The target was an ABM domain-containing protein: MLYTLVRLPKIKDGKDAEFREWFARSNEAFSKYPGFISRVLLEPNQGGNYASVVMHESLETFLAMHNSEEHDVLRNEVDAYFEGDPRPEFYTKVIG

The starting nanobody, numbered sequentially along its chain, was: QVQLQESGGGLVQPGGSLRLSCAASGYPLSNIDVNWVRQAPGEGREWVSGISRGRGTTYYADSVKGRFTIARDNVKNTLYLLMDSLKSDDTAVYYCARLPWPPTDVAFAGYWGQGTQVTVSS

All structures and binding effects described here were computed, and none was measured.

We began with S52Y/F108L in the binder. S52, in CDR2, had hydrogen-bonded to target D85, while F108, in CDR3, had rested against target L59, F62 and F90. The pair was predicted to be affinity-reducing and was dropped. Y52 lay against target D85 and P86 without the hydrogen bond, and L108 traded F62 for L63. Either loss could have been responsible.

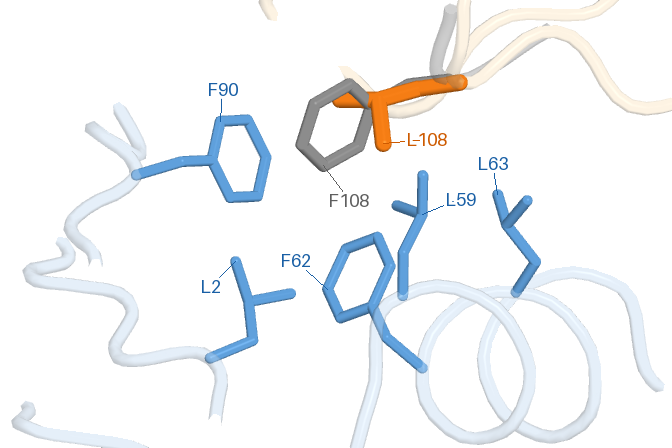
F108L is shown with the old side chain gray, the new one orange, and target L2, L59, F62, L63 and F90 blue. Only one of the repeated predictions is pictured each time, with dashes for its possible hydrogen bonds; the discussion ignores those that don't recur across predictions.

Round two tried Y27H/R53Y. Y27, in CDR1, had touched target E69 and hydrogen-bonded to D72, while R53, in CDR2, had formed a salt bridge with that same aspartate. Predicted binding deteriorated sharply versus the starting design. No reliable bound structure emerged, so the missing positive charge was only a suspect.

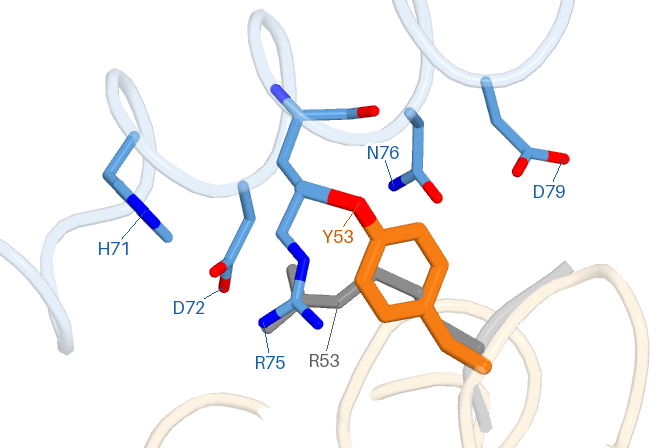
R53Y is shown with target H71, D72, R75, N76 and D79.

Next came I32V/S52Q/R98G. I32 had grazed target D72, and S52 had bonded to D85. R98, in CDR3, had hydrogen-bonded to target N67 and the H66 backbone and paired with D72. Modelled engagement of the target waned greatly. The variant could not be placed with confidence. Glycine can supply none of arginine's side-chain bonds, a plausible cause, though three residues changed together.

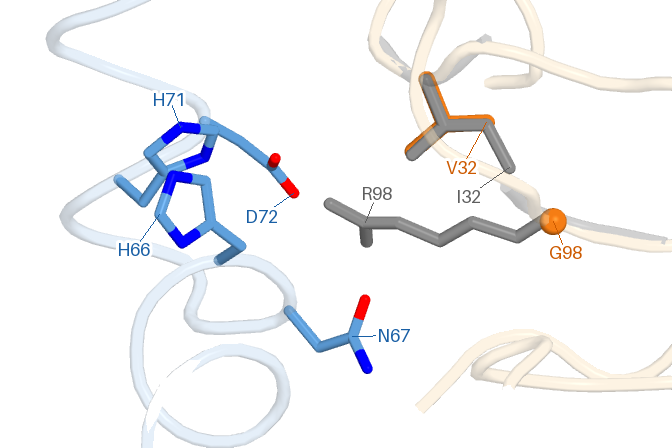
R98G and I32V are laid onto the earlier design's pose beside target H66, N67, H71 and D72.

Round four combined Y59R/F108L. Y59, in CDR2, had hydrogen-bonded to target D85, and F108 had covered the hydrophobic patch around target F62. The pair was predicted to weaken affinity severely. R59 lost the bond and sat near target R87, probably repelling it, while L108 again let go of F62.

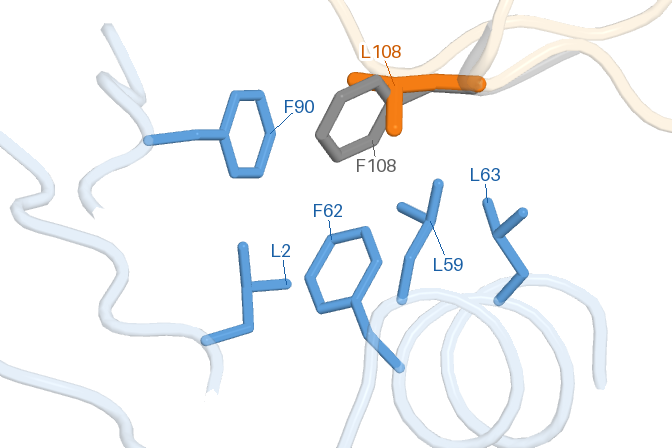
F108L is shown among target L2, L59, F62, L63 and F90.

Round five made one replacement in CDR1, N31M, where the asparagine had only brushed target D72 and N76. It was computed to be favorable for binding, and this became the best design so far. Methionine settled against D72 and V73 on a target helix, suggesting that a longer, nonpolar side chain reached surface the asparagine had left unused.

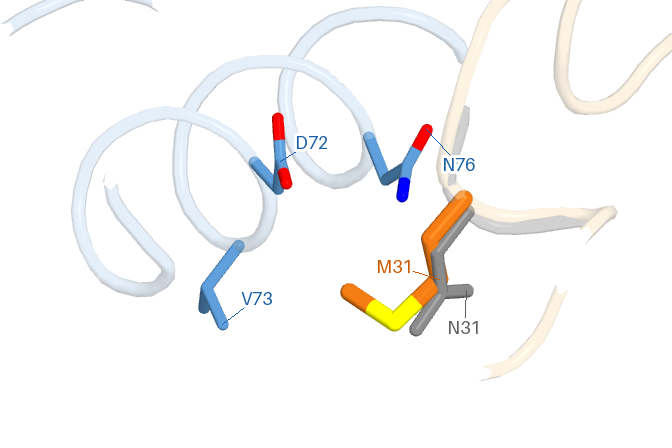
N31M is shown beside target D72, V73 and N76.

On that background came T57K, at a CDR2 threonine that had hydrogen-bonded to target D85. The prediction marked it as affinity-reducing, so threonine stayed. Lysine did form a salt bridge with D85, but binder R55 lost its packing against target G84, and binder T104 left target F90. The longer side chain may have unsettled more than its charge repaid.

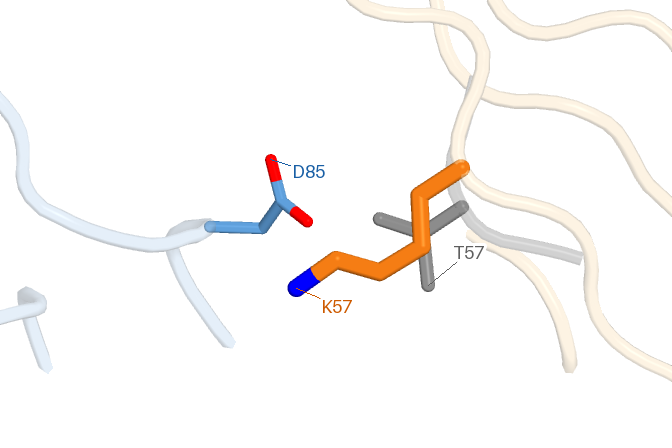
T57K is shown with target D85.

Round seven changed CDR3 with R98H/P100G. R98 had linked target H66, N67 and D72, and P100 had leaned on target F62. Computed binding fell far below that of the best design so far. There was no dependable pose to inspect. Histidine is short and mostly uncharged, and glycine loosens a loop that proline stiffens, so either might have hurt.

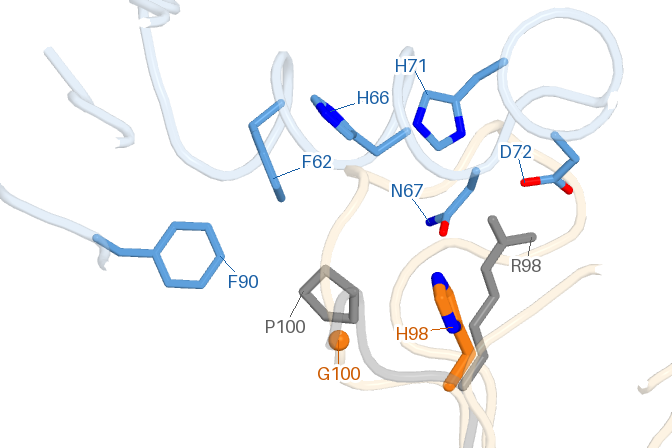
R98H and P100G are laid onto the earlier design's pose with target F62, H66, N67, H71, D72 and F90.

Then came M31H/Y111Q. M31 had lain against target D72 and V73, and Y111, in CDR3, against target N67. Predicted engagement of the target waned. H31 shifted to target N76, touching it and bonding through its own backbone, while Q111 found no lasting partner. Lost packing at either site could explain the result.

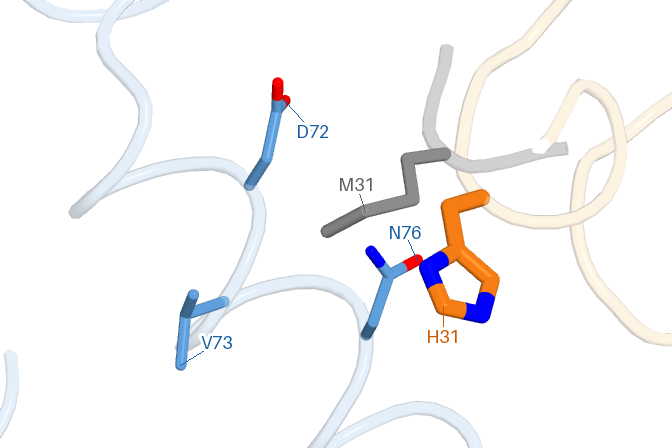
M31H is shown beside target D72, V73 and N76.

Round nine tried W101Y/A109G in CDR3. W101 had sat against target P86 and P88, whereas A109 had scarcely reached target L63. The pair was expected to weaken affinity. G109 remained marginal, Y101 kept only P88, and binder P100 came away from target F62. Thinner hydrophobic contact along the loop was the likely cost.

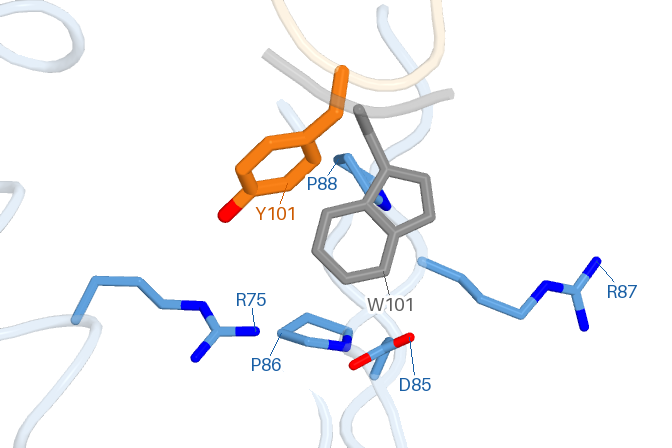
W101Y is shown with target R75, D85, P86, R87 and P88.

Round ten was M31N/W101Y/G110Q. M31 had covered target D72 and V73, W101 had met the two target prolines, and G110 had skimmed target N67. The set was predicted to be about neutral for binding and was not kept. The N31 backbone bonded to target N76, and Q110 still only skimmed N67. This time Y101 reached target P86, P88 and F90, so the tyrosine's fit apparently depended on the replacements around it.

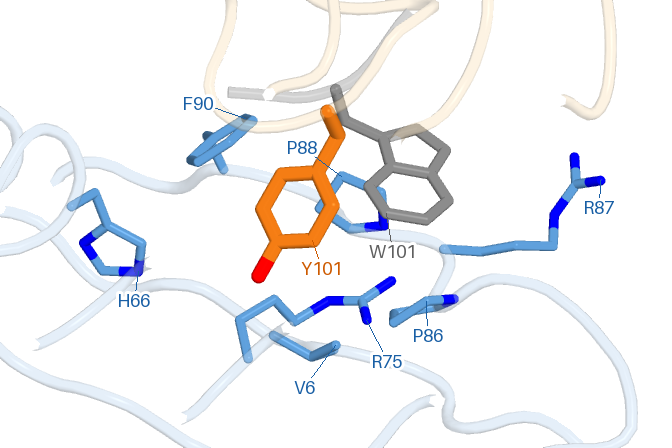
W101Y is shown with target V6, H66, R75, P86, R87, P88 and F90.

Next was S30T/R55L/A109W. S30 and A109 had made glancing contact with target N76 and L63, respectively. R55, in CDR2, had bonded to the target's G84 backbone and paired with D85. The combination was computed to be affinity-reducing. T30 made no stable contact, W109 gained packing against L63, and L55 merely touched G84. Losing arginine's polar bonds probably outweighed the added packing.

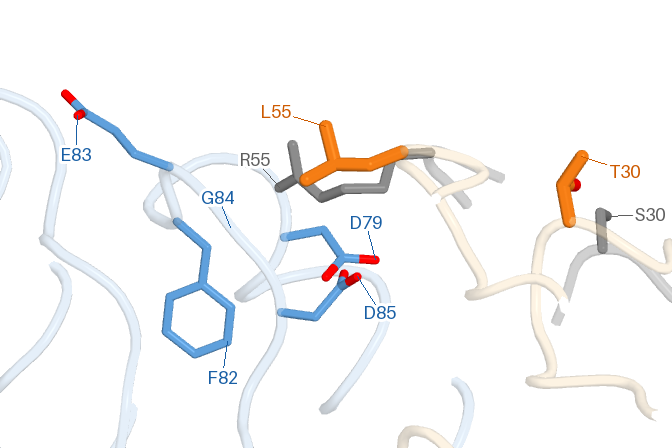
R55L and S30T are shown with target D79, F82, E83, G84 and D85.

Round twelve tested R53F alone. The arginine had paired with target D72 while lying against target R75, despite their like charges. Modelled binding deteriorated steeply versus the best design so far. No trustworthy pose resulted, as with the variant carrying tyrosine here. The salt bridge seemingly mattered more than any relief from repulsion.

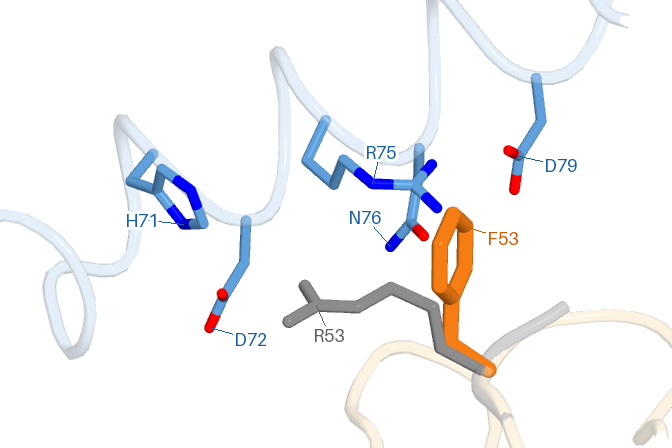
R53F is laid onto the earlier design's pose beside target H71, D72, R75, N76 and D79.

Round thirteen introduced two lysines, Y27K/R55K. Y27 had contacted target E69 and D72, and R55 had held target G84 and D85. Engagement of the target was predicted to wane. Yet K27 formed salt bridges with both E69 and D72. K55 paired with target D79 instead of D85 and approached target K12. That lost pairing and nearby like charge may have been costly, though neither lysine was tested alone.

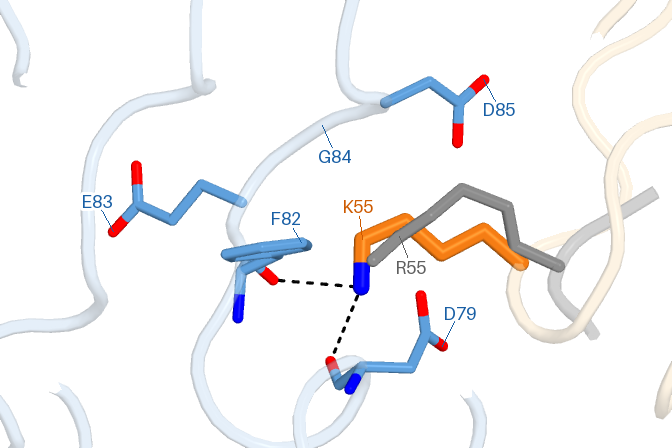
R55K is shown with target D79, F82, E83, G84 and D85.

We returned to CDR3 with W101F/P103M/G110Q. W101 had rested on target P86 and P88, P103 had lacked a steady partner, and G110 had hardly met target N67. The trio improved predicted affinity and joined M31 in the best design so far. F101 kept both prolines and added target V6 and F90, while M103 and Q110 gained no contacts. A smaller, nonpolar ring perhaps fitted better, although its contribution was not isolated.

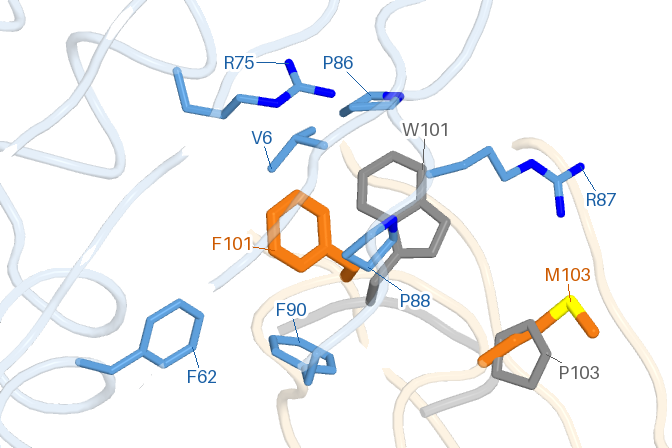
W101F and P103M are shown with target V6, F62, R75, P86, R87, P88 and F90.

Round fifteen paired Y27K/S52T. Y27 had touched target E69 and hydrogen-bonded to D72, and S52 had bonded to target D85. The pair was computed to be strongly favorable for binding and was carried forward. K27 bridged both acids on the helix, and T52 kept the D85 bond while adding packing. Elsewhere, binder F101 moved from target F90 to F62, and binder M103 took up F90. Charge matching and threonine's extra methyl may both have helped, but round thirteen showed that K27 did not guarantee a gain.

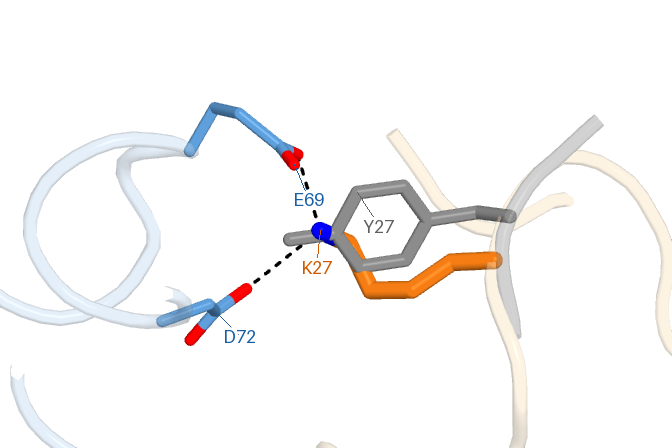
Y27K is shown beside target E69 and D72.

Round sixteen tried K27Y/M103F/F108L. K27 had paired with target E69 and D72, M103 had touched target F90, and F108 had spanned target L59, F62, L63 and F90. The set was predicted to be strongly affinity-reducing. Y27 offered packing and a hydrogen bond in place of two salt bridges, F103 turned to target R87, and L108 once more lost F62. All three could have contributed.

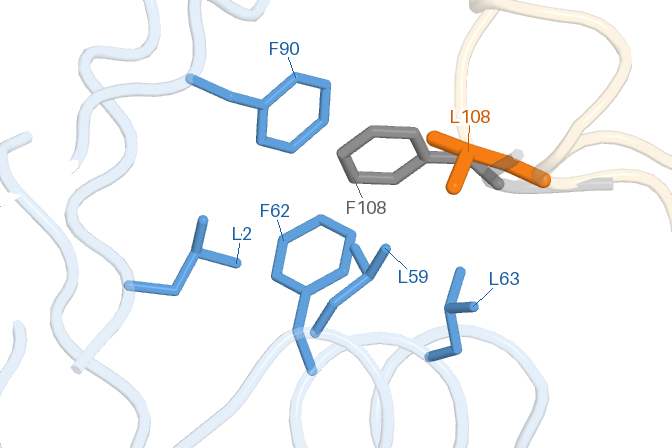
F108L is shown against target L2, L59, F62, L63 and F90.

The best design overall came from round fifteen, carried Y27K/N31M/S52T/W101F/P103M/G110Q, and was predicted to bind far better than the start. Its sequence was: QVQLQESGGGLVQPGGSLRLSCAASGKPLSMIDVNWVRQAPGEGREWVSGITRGRGTTYYADSVKGRFTIARDNVKNTLYLLMDSLKSDDTAVYYCARLPFPMTDVAFAQYWGQGTQVTVSS

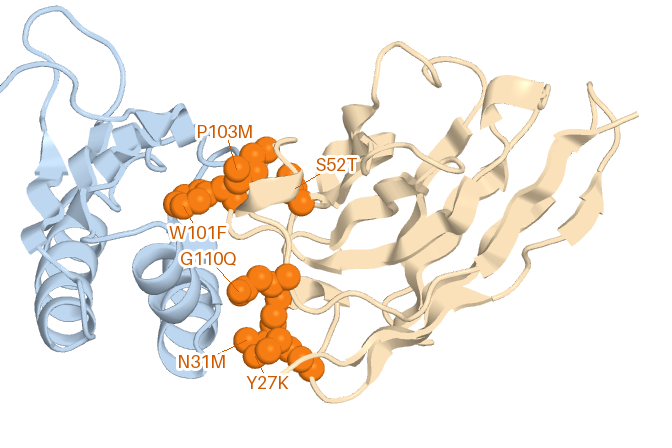
The whole final complex is shown with the target pale blue, the binder pale orange, and side chains that differ from the start as orange spheres.

So what did this target want from a binder? The predictions favored positive charge facing its acidic helix, with binder K27 reaching target E69 and D72, and binder R53 and R98 converging on D72. Methionine at binder position 31 added packing alongside. Around the target's D85 loop, they favored arginine at binder position 55 and small hydroxyl-bearing side chains at 52 and 57. Over the hydrophobic surface around target F62, P88 and F90, they favored the binder's P100, F101, M103 and F108, with Q110 and Y111 meeting target N67.

The clearest things to avoid, each tested alone, were phenylalanine at binder position 53 and lysine at 57. Combined replacements also argued, less directly, against removing R55 or R98, putting a bulky residue at 52, shrinking F108 to leucine, or placing arginine at 59 near target R87. A new salt bridge was not enough by itself, and the favored design added charge while keeping those arginines and its hydrophobic core of contacts.